User: The target is fruiting body developmental protein S, from bacteria.

Target sequence: MITAINKNLALEIEVPIACFRQSRAREYAETYPFPPPSTVYGMLLSIVGETNRYKHCGVKLAIAVLSQPQKSTVIRTFRRFKKKDIHDPTNARPDYQELLTDIRFIAWINSQSDKSQTTLSERLEQAFTNPTSIERFGGLCLGESRDLVNSVTVWSESDRSQSLQWLVQDDDGLFTLPYWVDHVGSKGTRWKRYLILEPSKNYLPPESAWTVIQPT

Starting minibinder: HEQEERNRRIFRIAKRWLKRQFEEYKRTKSEETKEIIEFILNGMYALSQGNDDLFEEFDRLLDEYFEILAQ

Predicted complex (target, then binder):
Amino acid sequence: MITAINKNLALEIEVPIACFRQSRAREYAETYPFPPPSTVYGMLLSIVGETNRYKHCGVKLAIAVLSQPQKSTVIRTFRRFKKKDIHDPTNARPDYQELLTDIRFIAWINSQSDKSQTTLSERLEQAFTNPTSIERFGGLCLGESRDLVNSVTVWSESDRSQSLQWLVQDDDGLFTLPYWVDHVGSKGTRWKRYLILEPSKNYLPPESAWTVIQPT
Amino acid sequence: HEQEERNRRIFRIAKRWLKRQFEEYKRTKSEETKEIIEFILNGMYALSQGNDDLFEEFDRLLDEYFEILAQ
């Protein structure tokens, strides 16, 4: 009997087009270069139909990137255009938006410290018992953004042999990413610094890859 | 070349979603749906750069969007 297996649910997530919006610019919608842990958490809640972001506090997420997302800057607003060419100067003044395309990553979910009666991992496993529910996620948005999720599939290291790049916490890391977002009032947003490791075929999340999802 | 194949695949996925959003907008006239359509179109524009076939298809989809708005 296997009695003490640490259950890490792993999901492969494909996001064709995204903007992981930073919360500041009016004229430029800048993107974080990788899915923030808070955004991934919001997407997982959406899969299980949960609207209360506090429901699964204590859950841990680890993220590994499988692709090289391509960044572009485009005109965001079509509403004022009267010409087919969205860059035509006779259209109204454009707002610019950064976009990422070709985003693929794995999210590991550990619900061991999730204090909810039914853990997030259990709710996600129930959602994936039905193959139809997986296909229904084709129109999901990551968090509150318009990022559209193409697929979410249960991942196993026996399925793949490709390299992955871990997103790890590092006080000197290049990226500051939110792991908790407060949409009302905004003062409760919490940040950590991260770094992307070199490609590896180590499919176990290193300890520094885990982010605890909580308002502290 | 591998990236170009991935971009073509992503463009096809985005086109399917765009068409679903077109139908949703015709039904509801929701401003939220309109914003989603425009976000998808911006992504498809970015994917079409350097690829004449994809840009021609993008241009047709943009025409379709403007026709929907005019209704």

Reply: All structures and changes in binding discussed here come from computation, not measurement.

User: What does I36M+L47F+F66L do to the binder?

Reply: It gives a large predicted loss. Of these positions, only Leu47 has a steady partner, the target's Thr101. Phenylalanine may fit poorly there, but the candidate cannot be placed reliably on the target, so the cause is uncertain.

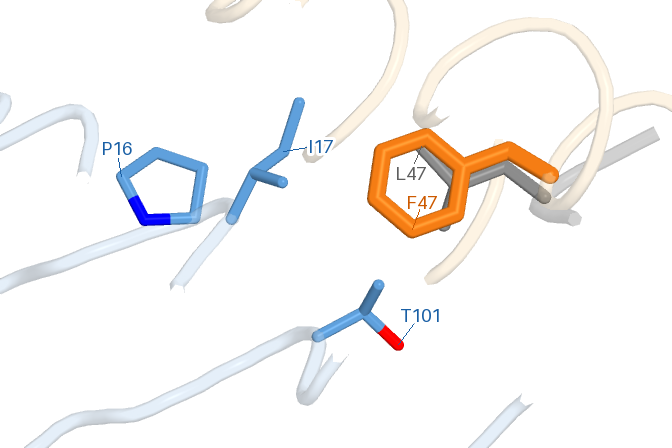
L47F beside target Pro16, Ile17 and Thr101, with the old side chain gray, the new one orange and target residues blue. Here and below, any dashes link polar atoms that lie close in one sampled model; the text follows the consensus of the predictions, so the two can differ.

User: What about W17L+T33V+N42A+F66Y?

Reply: This candidate is predicted to bind more tightly and becomes the parent sequence. Leu17 covers less than tryptophan but keeps the target's nonpolar Pro16 and Leu148, where binder Ile13, Gln21 and Ile36 gain contacts. Smaller side chains may let the helices settle closer, although salt bridges to target Asp102 and Arg146 disappear and no mutation can be credited alone.

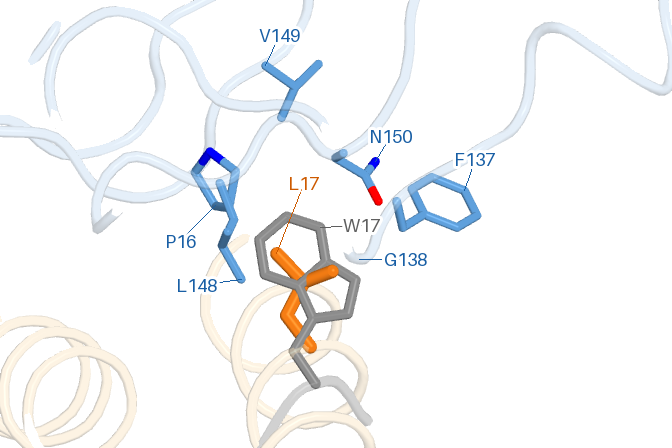
W17L with target Pro16, Leu148 and Asn150.

User: And H1S+I36T+F39H?

Reply: A predicted gain makes this the new parent sequence. His39, on the binder's second helix, gives up target Cys19 and Gln97 but adds a hydrogen bond to Asp147, so a polar ring may suit this charged loop. Thr36 retains target Arg146 and Leu148, and Ser1 has no lasting contact.

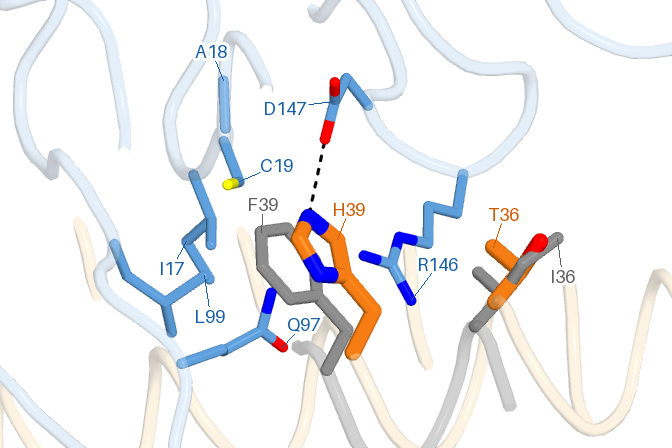
F39H and I36T with target Ile17, Arg146 and Asp147.

User: How does A42I+G43F+L47T+D59Y fare?

Reply: It is predicted to bind far more weakly, and no dependable complex emerges. Binder Gly43 lies close to target Ile17, Leu99 and Thr101, possibly leaving no room for a ring. D59Y also removes the charge that pairs with target Lys82.

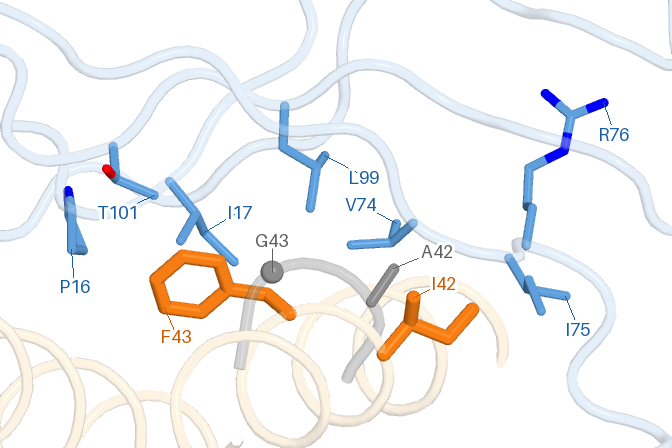
A42I and G43F with target Ile17, Val74, Leu99 and Thr101.

User: What happens with A14L+Y66E?

Reply: The result is a predicted loss. Leu14 makes fuller contact than alanine, reaching target Pro16 and Ile17. However, Glu66 loses the tyrosine's contact with target Arg79, including a backbone hydrogen bond, which may outweigh that.

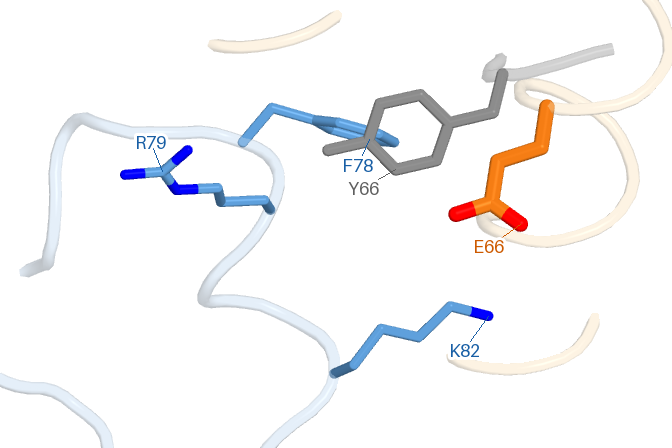
Y66E with target Phe78, Arg79 and Lys82.

User: And L17W+L47Y+L62I?

Reply: Predicted binding is much weaker. The three leucines meet target Pro16 and Leu148, Thr101, and Phe78 and Lys82, respectively. New shapes could disturb those fits, but no trustworthy structure shows how, and the starting binder does accommodate Trp17.

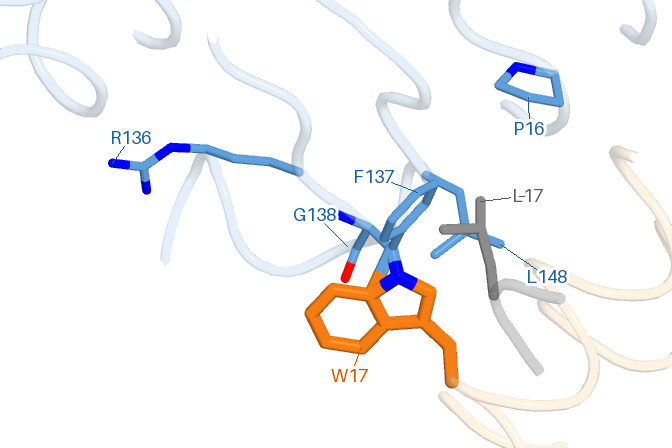
L17W with target Pro16, Gly138 and Leu148.

User: What does H39S+L62Q do?

Reply: It brings a large predicted loss. Ser39 only grazes target Ile17 and loses Ala18, Arg146 and the hydrogen bond to Asp147, suggesting that serine is too short. Gln62 also gives up the leucine's contacts with target Phe78 and Lys82, so either mutation could be responsible.

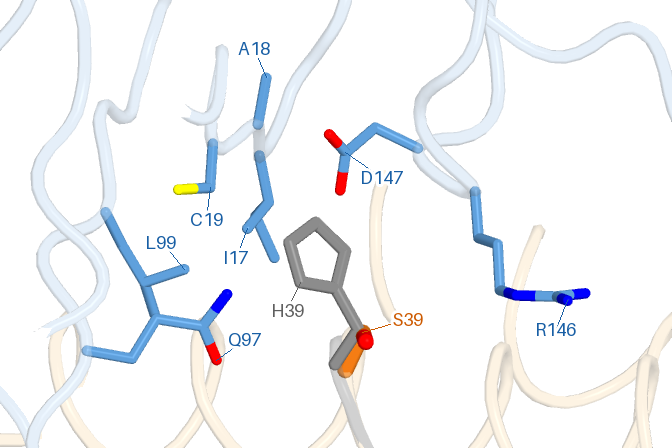
H39S with target Ile17, Ala18, Arg146 and Asp147.

User: How about A14I+E38K+L47F?

Reply: This candidate is predicted to bind far more weakly, and its placement is unresolved. Binder Ala14 already brushes target Ile17, and Leu47 rests against target Thr101, so added bulk might crowd either site. The charge reversal near target Phe78 could also matter.

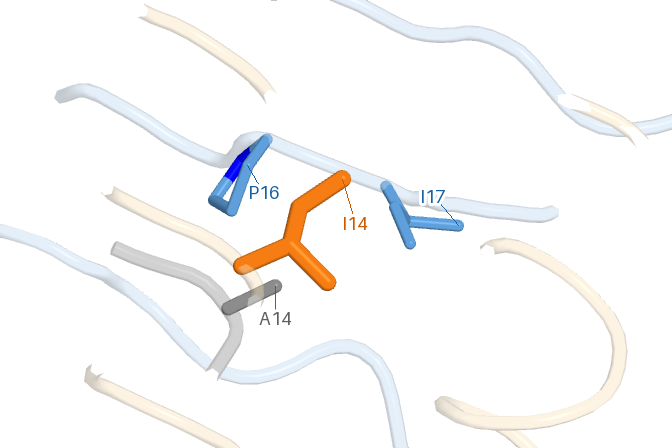
A14I with target Pro16 and Ile17.

User: And L17F+G43A+M44Y?

Reply: The predicted loss is large. Every mutation enlarges a residue facing the target's Pro16 and Ile17 loop. Crowding is plausible, but there is no reliable bound structure to confirm it.

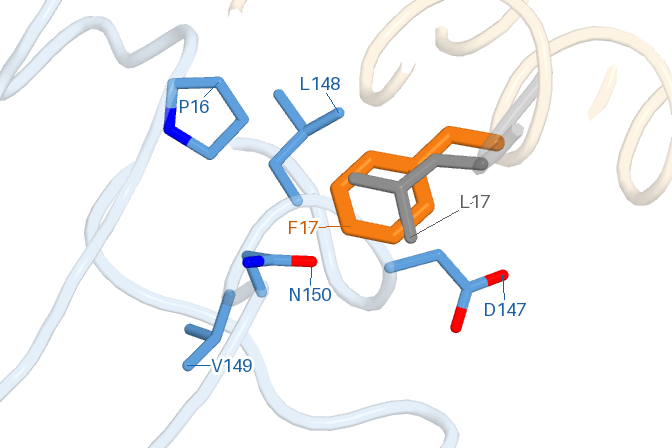
L17F with target Pro16, Leu148 and Asn150.

User: What comes of I10V+L47E+D63Y?

Reply: Predicted binding is about the same, so the parent sequence stays. Val10 keeps target Pro16 and Asp102. Glu47 adds a hydrogen bond to target Thr101, while Tyr63 loses the aspartate's salt bridge to target Lys82, and these effects may cancel.

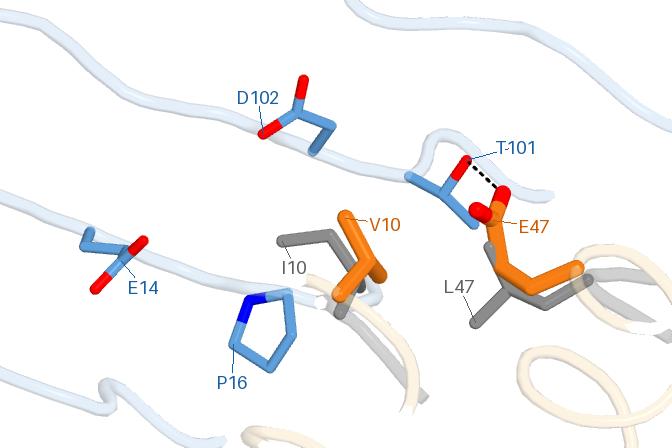
I10V and L47E with target Pro16, Thr101 and Asp102.

User: What about I13L+L47R+Y66L?

Reply: It is predicted to bind much more weakly. Leu13 adds contact with target Glu14, and Arg47 hydrogen-bonds to target Gln70, Ser72 and Thr101, so the new contacts do not explain this. As with Y66E, the tyrosine's hold on target Arg79 disappears, which may contribute.

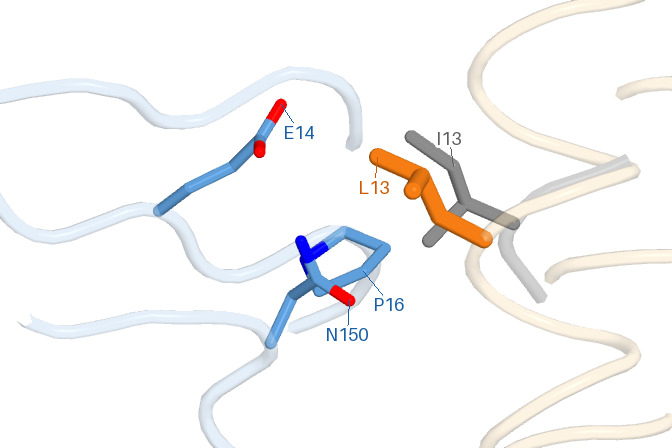
I13L with target Glu14, Pro16 and Asn150.

User: And R9A+L17T+Y45R?

Reply: A large predicted loss follows. Ala9 cannot form the salt bridge to target Glu14, and the smaller, polar Thr17 loses target Pro16. Arg45 gives up the tyrosine's contacts with target Phe78 and Ile86 and its hydrogen bond to the Lys83 backbone. Any of these could be costly.

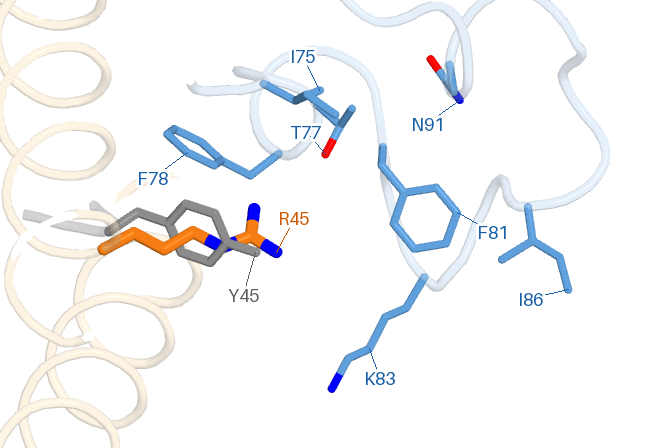
Y45R with target Phe78, Lys83 and Ile86.

User: How does H39F+A42L+Q49K+F55Y compare?

Reply: Binding is predicted to be essentially unchanged, and the parent sequence is kept. Phe39 and Leu42 cover more of the target, including Cys19, Val74 and Gln97. That may be offset by losing the hydrogen bond to target Asp147 and binder Phe55's contact with target Lys84.

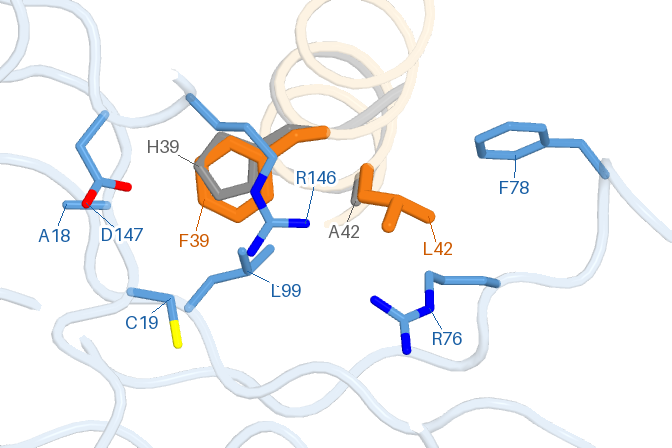
H39F and A42L with target Cys19, Arg76, Phe78 and Asp147.

User: What does I10V+A42D do?

Reply: It is predicted to bind more tightly and becomes the parent sequence. Where Ala42 leans against target Phe78, Asp42 meets target Val74 and hydrogen-bonds to Thr77 and Gln97. Val10 keeps the isoleucine's partners and also appears in an earlier neutral candidate, so the aspartate is the likelier cause, though it is never tested alone.

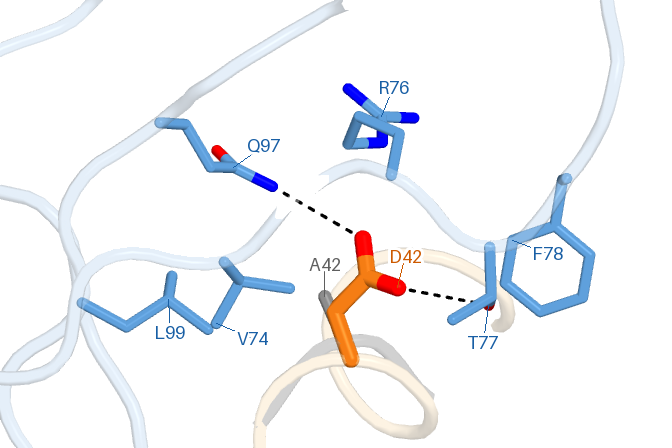
A42D with target Val74, Thr77, Phe78 and Gln97.

User: And Q3E+R6I+Y65V?

Reply: There is little predicted change, so these are not carried forward. Glu3 has less contact with target Gln70, while Ile6 and Val65 have more with target Asp102 and Phe78, respectively. These trades appear to balance.

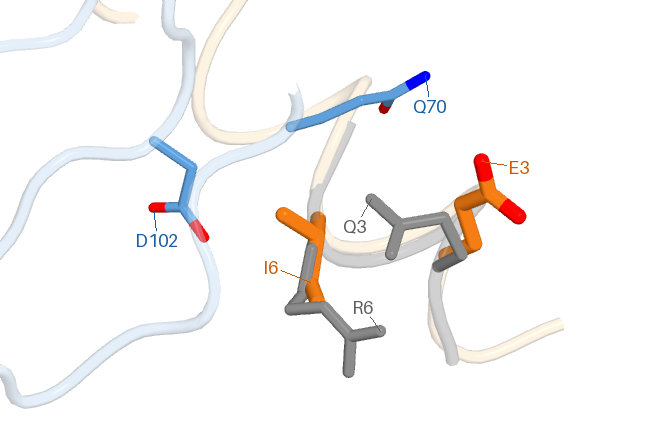
Q3E and R6I with target Gln70 and Asp102.

User: What about A14H+I40N?

Reply: Far weaker binding is predicted, with no convincing bound arrangement. Binder Ala14 sits near target Pro16 and Ile17, and Ile40 near target Ile17 and Leu148. Polar replacements may suit this nonpolar patch poorly or disturb the binder's own fold.

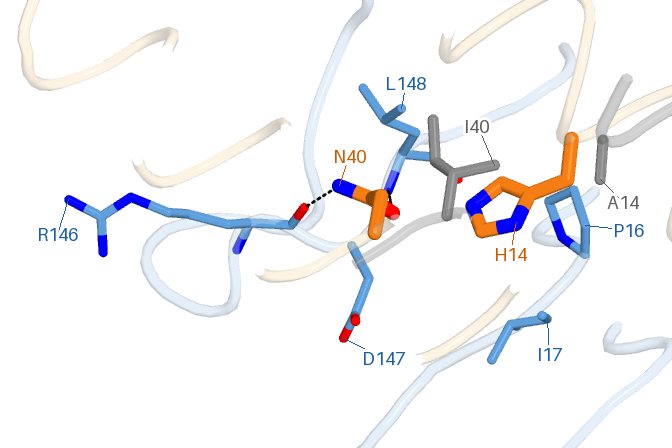
I40N and A14H with target Pro16, Ile17 and Leu148.

User: Which candidate is best overall?

Reply: The one from I10V+A42D, which is predicted to bind far more tightly than the starting binder. Relative to that start, it carries H1S+I10V+W17L+T33V+I36T+F39H+N42D+F66Y.

Final sequence: SEQEERNRRVFRIAKRLLKRQFEEYKRTKSEEVKETIEHILDGMYALSQGNDDLFEEFDRLLDEYYEILAQ

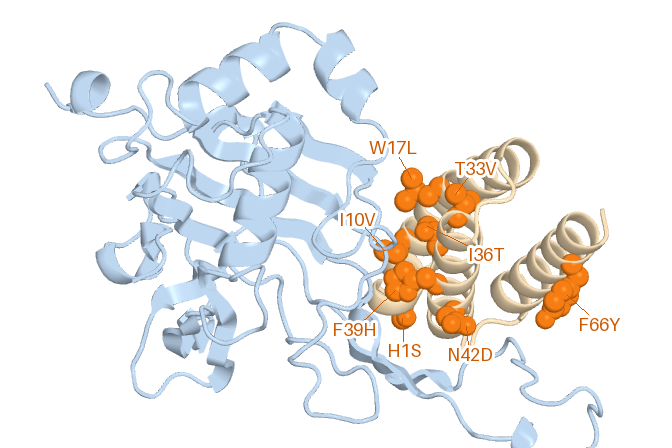
The final complex, with the target pale blue, the binder pale orange and side chains that differ from the start as orange spheres.

User: What does this target want from a binder?

Reply: On the binder's first helix, the predictions favor moderately sized aliphatic residues, Val10, Ile13 and Leu17, around target Pro16, with Leu17 also reaching target Leu148. Beside them, Arg9 pairs with target Glu14, and Arg16 hydrogen-bonds to target Asn150.

On the second helix, they favor side chains that combine close contact with hydrogen bonding: His39 toward target Asp147, and Asp42 toward target Thr77 and Gln97. Phenylalanine also appears workable at 39. Thr36 lies against target Arg146 and Leu148, and Leu47 against target Thr101. Binder Tyr45 and Tyr66 seem worth keeping, although neither is a main contact in the final complex.

The predictions discourage enlarging binder Ala14 or Gly43, placing aromatic rings at 17 or 47, shortening residue 39 to serine, and making 17, 40 or 62 polar. These warnings are inferences, since each comes from mutations made in combination.